The target is a secreted protein from a fungus of the Leotiomyceta, and the sequence shown may be just one domain of it.

Target: MRYLSVCLFLVAGLTVVNGQYFCNAGTHDPTLSCAKGQYVYCCDSPSNTDSDPSRKQGFPTWRKCGNQGLACTVKNRAGGPLIGSATCC

Starting antibody Fv: VH: QVQLVQSGGEVKKPGASVKVSCKASGYNFRYATISWVRQAPGQGLEWMGWINPNSGKTNYEQKFQGRVTMTTDTSTGTAYMELRSLTSDDTAVYYCARSESFFFEPWIGSAMDVWGQGTTVTVSS VL: DIQLTQSPDSLAVSLGERATINCKSSQSLLNSILKYDSLAWYQQKPGQPPKLLIYWAAYRASGVPDRFSGSGSGTDFTLTISSLQAEDVAVYYCQQYLSKPLTFGGGTKVDIK

Co-folded model of the target and the binder:
């Protein structure tokens, strides 16, 4: 027996902030439905990436974005996880 | 050069309150959670709660609910922890610590990567 | 609440020898979203605040010497100091950040034999 969480609809839609982010080359988030022409990336805010070179390395690509989903990771130079937000861009 | 600098030590009588400050520098204060952790003499570390400086939301450990208030002043980059109705059991070093976890829903914790120097609070009857 | 049990409580190790510290959790620390174990290791020297050594069970924090390593998964975790130095005399704590309340292990004191 398989149950989809009702919370998936609520979380995905609650904090839509169109904005500019720095992102990786792509990620996967099964809870996130993007608008046509958008894809899922792991992203961080410019204020975080501007103040931390290792985050800038993990989130190098500027994008215009919409809905955000779950937490995701990119890797720093040492191979450790940097945490971002899955984001439709 | 991320730094957390705490206010000086205090001596209090039972029943009093104490308010410890934690001044952050070297990063954007709004984008990291501040936790408060205490350590009684010769004892281990005990998490008291955290505050999200961007939203003002707090989460307190159950044993401190009703006695603790955590606040921030984002214009100065300062976090505060007030503990009321002090007893001798509250004698401890109080630390503030930063973690990068407040962007997520559902909540995702992270390690405390920067710590303040500690503030000794002595409660003597 | 998630309980963390450290062993041993104290450990005496000769300079240059390996020190091994264990941390056992009352439940899995695997974050189901990120697929990493939500465990940190801290070093605390007398009169100093804790210092982060290891995060996500296995990753060294910036500036931490290569002799420190973390391993394990699920409920069983290990901090290893491959060649103990004099400056490594400290108390070591594991800490979980999977769920609130955040909890620490009881600590392991490491001394030179």
């Amino acid at each position: 027996m398989r149950y989809l969480s009702v919370c998936l609809f609520l979380v995905a839609g609650l904090t839509v902030v169109n904005g500019q982010y720095f992102c990786n080359a792509g990620t996967h988030d099964p809870t996130l439905s993007c608008a046509k022409g958008q894809y899922v990336y792991c992203c961080d805010s410019p204020s975080n990436t501007d103040s931390d070179p290792s985050r800038k390395q993990g989130f190098p690509t500027w994008r215009k974005c919409g809905n955000q989903g779950l937490a995701c990771t990119v890797k720093n130079r040492a191979g450790g996880p940097l945490i971002g937000s899955a984001t439709c861009c | 050069q991320v730094q957390l600098v705490q206010s000086g030590g205090e001596v209090k009588k039972p029943g009093a309150s104490v308010k410890v400050s934690c001044k952050a520098s070297g990063y954007n204060f709004r984008y990291a959670t501040i936790s408060w952790v205490r350590q009684a003499p010769g004892q281990g570390l005990e998490w008291m709660g955290w505050i999200n400086p961007n939203s003002g939301k707090t989460n307190y450990e159950q044993k401190f609910q009703g006695r603790v208030t955590m606040t921030t002043d984002t214009s100065t980059g300062t976090a505060y922890m007030e503990l009321r109705s002090l007893t001798s059991d509250d004698t401890a070093v109080y630390y503030c610590a930063r973690s990068e976890s407040f962007f997520f829903e559902p909540w995702i914790g992270s390690a405390m990567d920067v710590w303040g120097q500690g503030t000794t609070v002595t409660v003597s009857s | 609440d998630i309980q963390l049990t450290q062993s041993p409580d104290s450990l005496a190790v000769s300079l240059g020898e390996r020190a091994t510290i264990n941390c056992k959790s009352s439940q899995s620390l695997l974050n189901s979203i990120l697929k990493y174990d939500s465990l940190a290791w801290y070093q605390q020297k007398p009169g100093q605040p804790p210092k982060l050594l290891i995060y996500w069970a296995a990753y060294r924090a910036s500036g931490v010497p290569d002799r420190f390593s973390g391993s394990g998964s699920g409920t069983d975790f290990t901090l290893t100091i491959s060649s103990l130095q004099a400056e490594d005399v400290a108390v070591y704590y594991c800490q979980q950040y999977l769920s609130k309340p955040l909890t620490f292990g009881g600590g392991t004191k490491v001394d030179i034999k």

Binder residues carry HC or LC for the heavy or light chain, numbered sequentially along each. Every structure and effect on binding here is computed rather than measured.

The light chain lies along the target's strands. LC I33, L34 and Y36 cover target A71 to T73, while LC Y55, W56 and Y59 cover target G79 to P81, with LC L34 and W56 reaching target I83. On the heavy side, HC F104 and I108 meet target A71, and HC Y31 rests on target S47 and N48. HC E100 forms a salt bridge with target R55, close to the like-charged D52. Each design is built on and compared with the best so far, called the reference.

Q: Claim: the HC I108V, LC Y36F design is a better predicted binder than the reference. Agree or disagree?

A: Disagree; it is predicted to bind worse. HC I108 in CDR-H3 rests on target A71, and valine shortens it. LC Y36 in CDR-L1 contacts target T73 and P81 and hydrogen-bonds to K75, a bond phenylalanine cannot make. The design has no reliable pose, and either swap could be responsible.

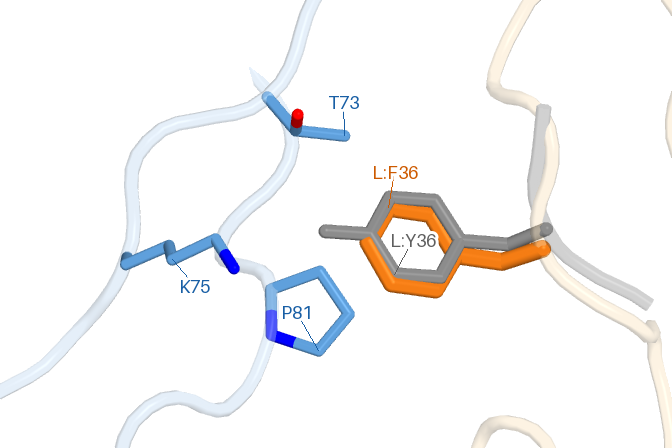
LC Y36F beside target T73, K75 and P81, with the old side chain gray, the new one orange and target residues blue. Each close-up shows one of several predicted models, with close polar atoms joined by dashes; the text goes by what most predictions agree on, which may be fewer bonds.

Q: If HC I108M and LC L34F were adopted, would they be worth keeping?

A: No, predicted binding declines. LC L34 in CDR-L1 fits against target A71, C72 and I83, where a rigid ring may be awkward. Methionine also replaces the branched HC side chain over target A71. With no dependable pose, their effects cannot be separated.

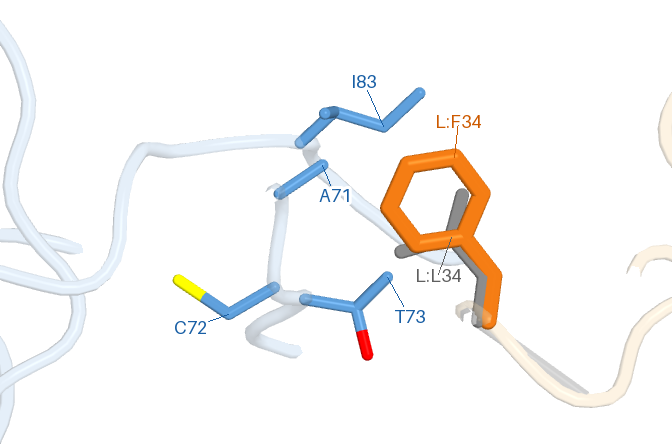
LC L34F laid onto the earlier pose, with target A71, C72, T73 and I83.

Q: Suppose LC W56F were introduced. What would happen to binding?

A: It is predicted to improve, and this design becomes the reference. The CDR-L2 residue touches target P81 and I83 both before and after, but the pose shifts. The smaller ring may let the binder settle more comfortably on this nonpolar patch.

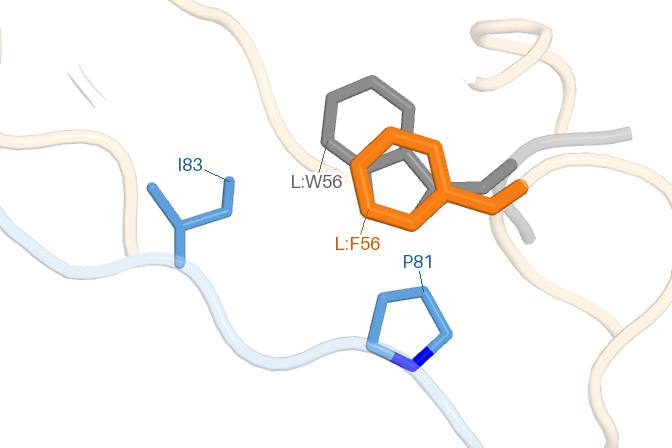
LC W56F with target P81 and I83.

Q: Is HC G109D with LC Y59E a gain or a loss for binding?

A: A large predicted loss, with no trustworthy pose. LC Y59 in CDR-L2 lies over target G79, G80 and P81, where the glycines expose flat backbone suited to a ring. HC G109 in CDR-H3 only grazes target I83. Both swaps put charge beside uncharged surface, and either may be costly.

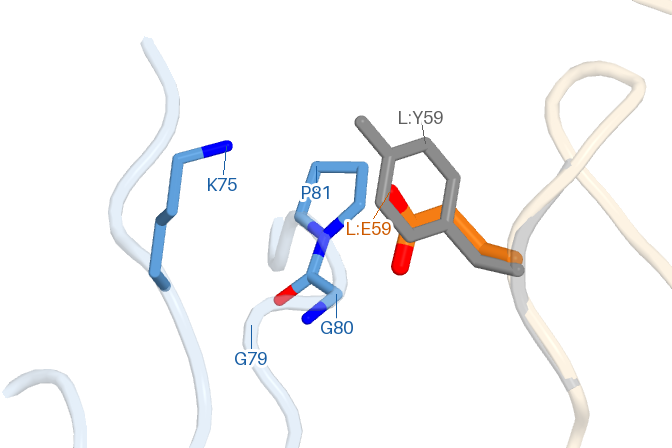
LC Y59E laid onto the earlier pose, with target K75, G79, G80 and P81.

Q: Claim: LC Y55S with LC Y59I beats the reference. Agree or disagree?

A: Disagree; predicted binding is far worse. The framework residue LC Y55 hydrogen-bonds to target N76 and leans on P81, while LC Y59 covers target G79 to P81. Serine is much shorter and isoleucine has no flat face. Losing both rings plausibly explains why no convincing pose emerges.

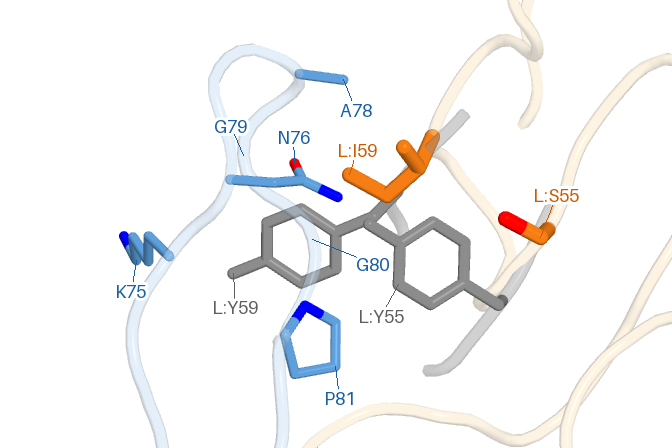
LC Y55S and Y59I near target N76, G79, G80 and P81.

Q: If LC L34F were adopted alone, would it be worth keeping?

A: No, predicted binding falls sharply, and the binder cannot be placed reliably. In the current reference, this leucine nestles against target A71, C72, T73 and I83. The swap is now isolated, suggesting that the site needs a particular shape and has little room for a ring.

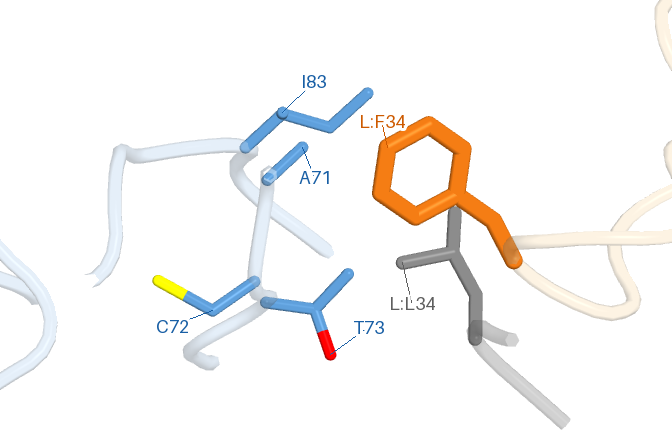
LC L34F with target A71, C72, T73 and I83.

Q: Suppose HC N28T and HC Y31T were introduced. What would happen?

A: Little change is predicted, so the reference stays. In CDR-H1, HC T28 still touches target S47 but loses the asparagine's hydrogen bond to it. HC T31 only brushes target S47 and N48, where tyrosine rested, and the pose shifts. Those original contacts seem dispensable.

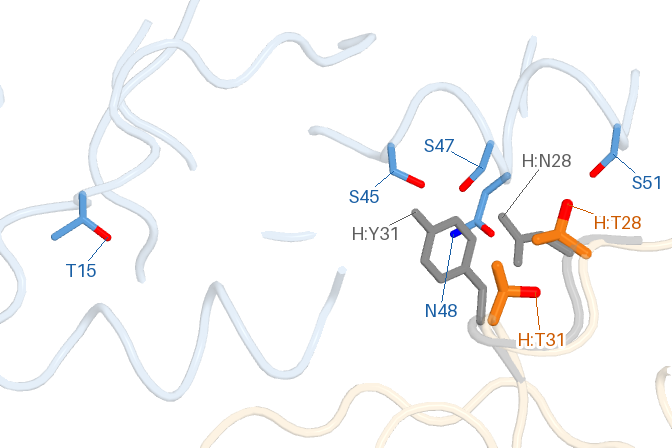
HC N28T and Y31T near target S45, S47 and N48.

Q: Is HC N54Q a gain or a loss?

A: Seemingly neither; the prediction is a wash, and the reference stays. This CDR-H2 asparagine has no consistent target contact, and the longer glutamine merely skims target R2. The position probably lies too far out for such a mild swap to matter.

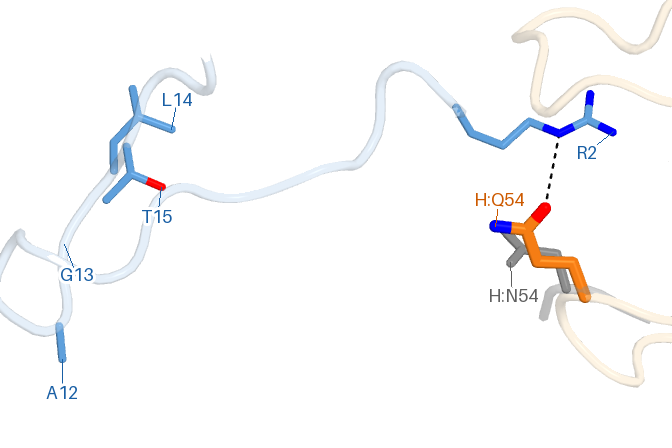
HC N54Q near target R2, L14 and T15.

Q: Claim: HC G109L with LC I33F improves on the reference. Agree or disagree?

A: Disagree; it is predicted to bind worse. LC F33 keeps isoleucine's contact with target A71, while HC L109 loses glycine's faint touch on target I83. As the pose shifts, HC E105 reaches target L70 and LC Y55 hydrogen-bonds to the target P81 backbone. However, LC L34 leaves target A71 and C72, and HC Y31 leaves target N48. The added bulk may displace more useful contacts than it creates.

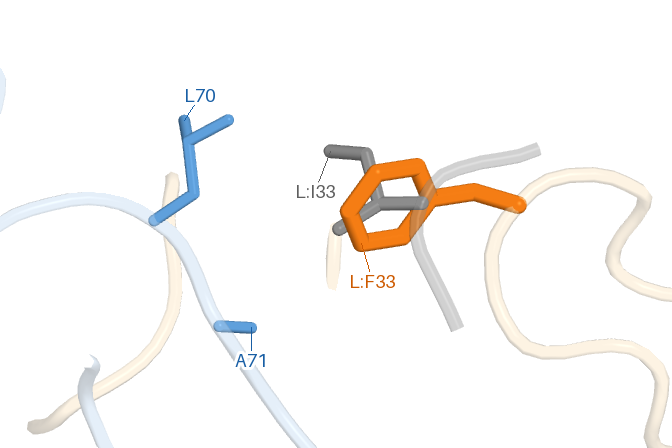
LC I33F with target L70 and A71.

Q: If LC F56M were adopted, would it be worth keeping?

A: No, predicted binding drops steeply, leaving no credible pose. Methionine is nonpolar too, but it is flexible and lacks the flat face that phenylalanine presents to target P81 and I83. Since tryptophan also makes those contacts, the patch appears to favor a ring.

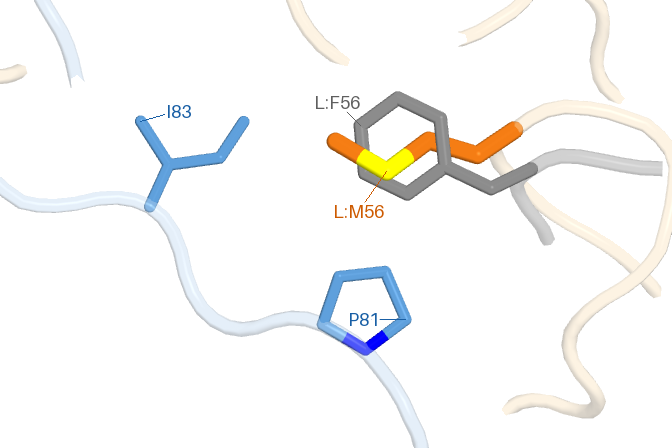
LC F56M with target P81 and I83.

Q: Suppose HC G109Y were introduced. What would happen?

A: Binding is expected to weaken. Tyrosine, like glycine, scarcely reaches target I83, and the pose shifts. The contacts do not explain the loss, though CDR-H3 may depend on glycine's small size or backbone freedom.

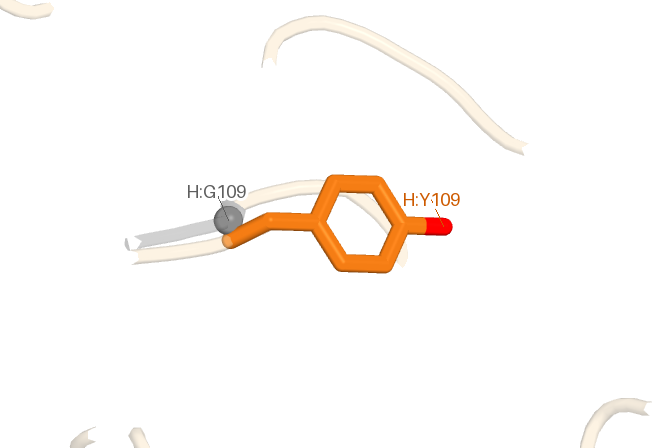
HC G109Y, with no target residue close enough to be drawn.

Q: Is LC Y36I a gain or a loss?

A: A predicted loss. Isoleucine keeps the contact with target P81 but gives up target T73 and the hydrogen bond to K75, and the pose moves. It seems too short to span the two strands as tyrosine does.

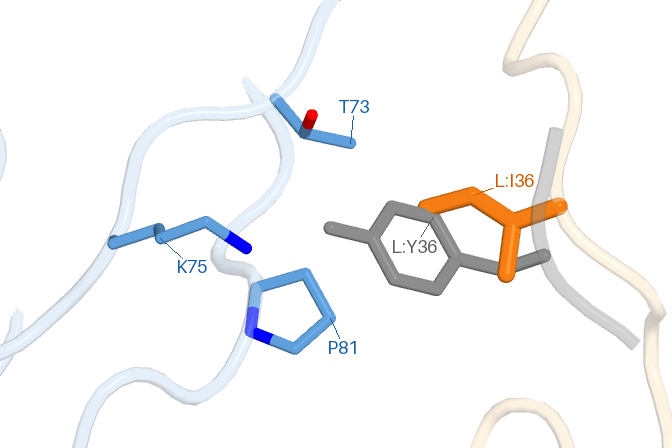
LC Y36I with target T73, K75 and P81.

Q: Claim: HC F104W with HC P106D is better than the reference. Agree or disagree?

A: Disagree; modelled binding is worse. HC F104 has no stable contact in this reference, and tryptophan gains one with target S85. But HC D106 loses proline's light touch on target L70, the pose shifts, and HC I108 leaves target A71. Added bulk or the loss of proline's rigidity could be reshaping CDR-H3.

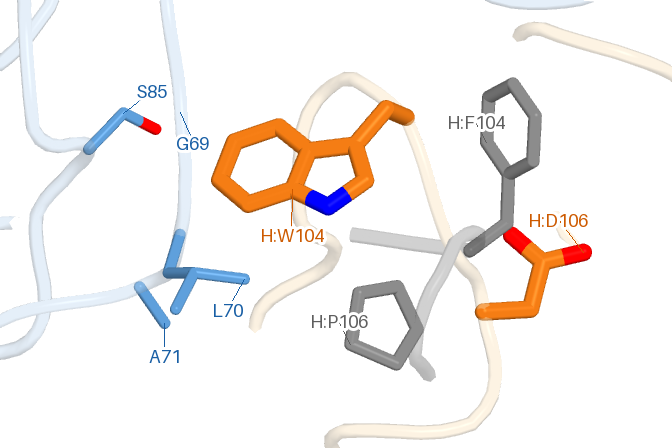
HC F104W and P106D near target L70, A71 and S85, with the old binder laid onto the new pose.

Q: If HC N28D and LC Y59R were adopted, would they be worth keeping?

A: No, predicted binding declines greatly, and the pose is unresolved. HC N28 hydrogen-bonds to target S47, and aspartate adds a charge there. Arginine removes the LC ring over target G79 to P81. That is the likelier cause, since the HC bond was lost earlier at little cost, but neither swap is tested alone.

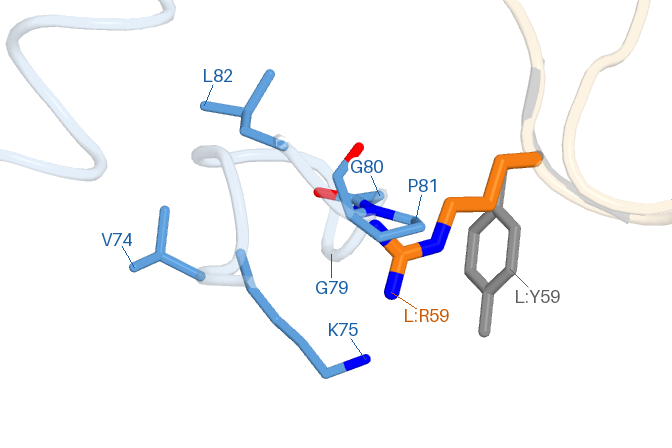
LC Y59R laid onto the earlier pose, near target K75, G79, G80 and P81.

Q: Suppose HC Y31E and LC I33L were introduced. What would happen?

A: Binding is predicted to improve, and both swaps enter the reference. Where tyrosine rested on target S47 and N48, HC E31 hydrogen-bonds to target S45 and S47, whose hydroxyls suit a carboxylate. LC L33 contacts target L70 instead of A71, a good nonpolar match. LC Y55 gains a bond to the target P81 backbone, while HC I108 leaves target A71 and LC Y36 loses its bond to target K75. The credit cannot be divided between the swaps.

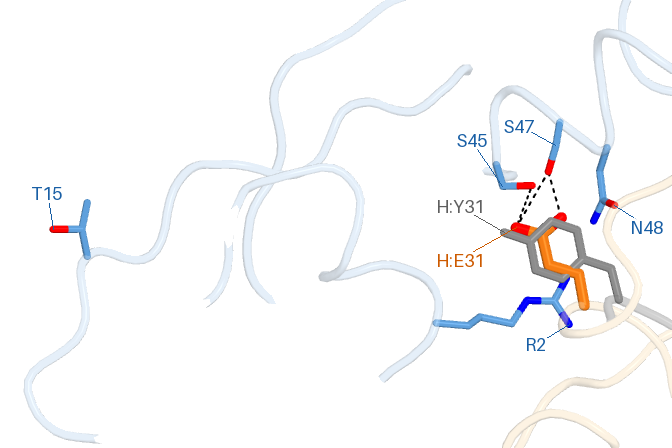
HC Y31E near target S45, S47 and N48.

Q: Is HC E100G with LC F56W a gain or a loss?

A: A large predicted loss, without a believable pose. Glycine removes the CDR-H3 salt bridge to target R55 and may loosen the loop. Tryptophan restores the less favored ring on target P81 and I83. The starting design accommodates that ring, which casts suspicion on the glycine, although both may contribute.

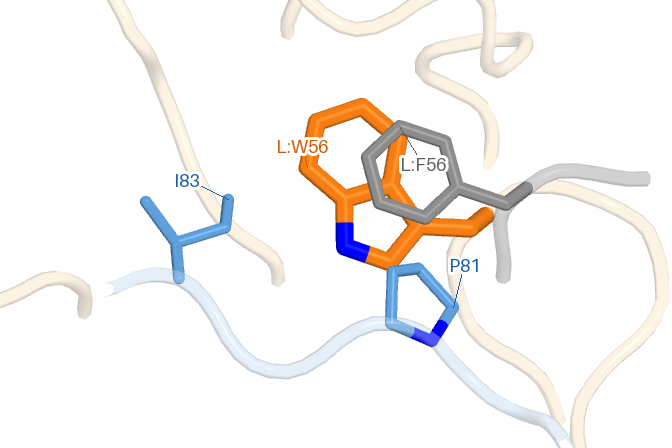
LC F56W with target P81 and I83.

Q: Claim: LC Y36F with LC F56L outdoes the reference. Agree or disagree?

A: Disagree; it is predicted to bind far worse, and its placement is uncertain. LC Y36 now touches target T73 and P81 without bonding to K75, so losing that bond cannot be the reason. Leucine removes the ring on target P81 and I83, echoing the methionine result, though the missing hydroxyl may still matter.

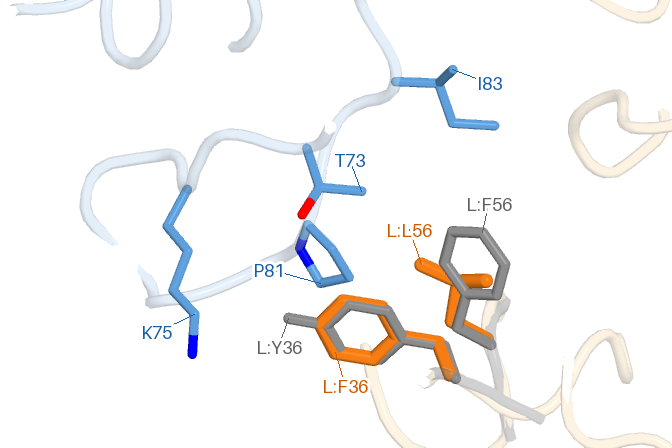
LC Y36F and F56L laid onto the earlier pose, with target T73, K75, P81 and I83.

Q: If HC F102R and HC F104M were adopted, would they be worth keeping?

A: Yes, predicted binding improves, and this becomes the reference. HC F102 in CDR-H3 hardly reaches target D44 and S85, whereas arginine forms a salt bridge with D44. HC F104 contacts target L70, A71 and I83 in the outgoing reference, and methionine holds none of these steadily. Instead, HC F103 meets target A71 and LC Y55 meets target G80. The charge pair is an appealing explanation, but the loop's repacking may also help.

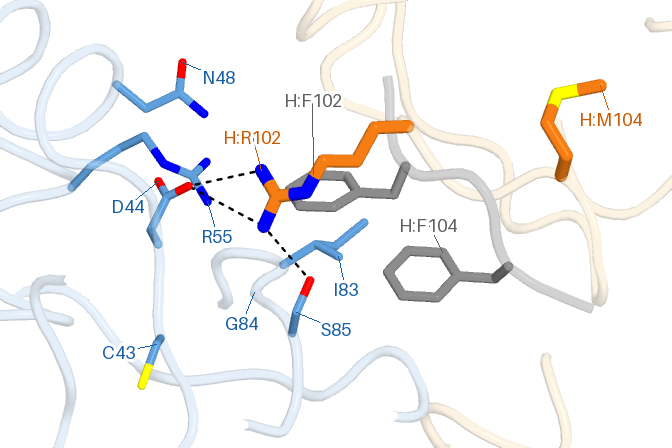
HC F102R and F104M near target D44, R55, I83 and S85.

That design is the best overall, carrying HC Y31E, F102R and F104M with LC I33L and W56F. It is predicted to bind far better than the start, with moderate confidence in the modelled interface.

Final design: VH: QVQLVQSGGEVKKPGASVKVSCKASGYNFREATISWVRQAPGQGLEWMGWINPNSGKTNYEQKFQGRVTMTTDTSTGTAYMELRSLTSDDTAVYYCARSESRFMEPWIGSAMDVWGQGTTVTVSS VL: DIQLTQSPDSLAVSLGERATINCKSSQSLLNSLLKYDSLAWYQQKPGQPPKLLIYFAAYRASGVPDRFSGSGSGTDFTLTISSLQAEDVAVYYCQQYLSKPLTFGGGTKVDIK

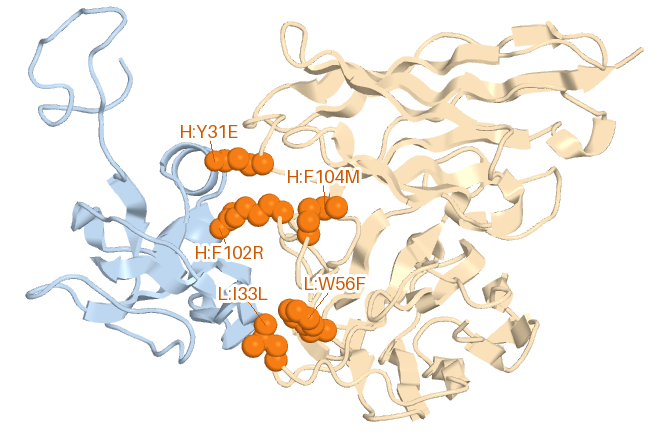
The final complex, with the target pale blue, the binder pale orange and side chains that differ from the start as orange spheres.

The predictions favor a binder that covers the target's strands with well-fitted rings and leucines. Around target G79 to I83, they favor phenylalanine at LC 56 and tyrosines at LC 55 and 59, although those two tyrosines are only changed in paired swaps. They also favor LC Y36 spanning target T73 and P81, and LC L34 against target A71 to T73 and I83. LC L33 and HC P106 cover target L70, while HC F103 lies on target A71, G84 and S85.

On the polar side, the favored design pairs HC E31 with target S45, S47 and N48, HC E100 with target R55, and HC R102 with target D44. The predictions argue against replacing the light chain's contact rings with nonaromatic side chains, putting a ring at LC 34, or adding bulk at HC 109.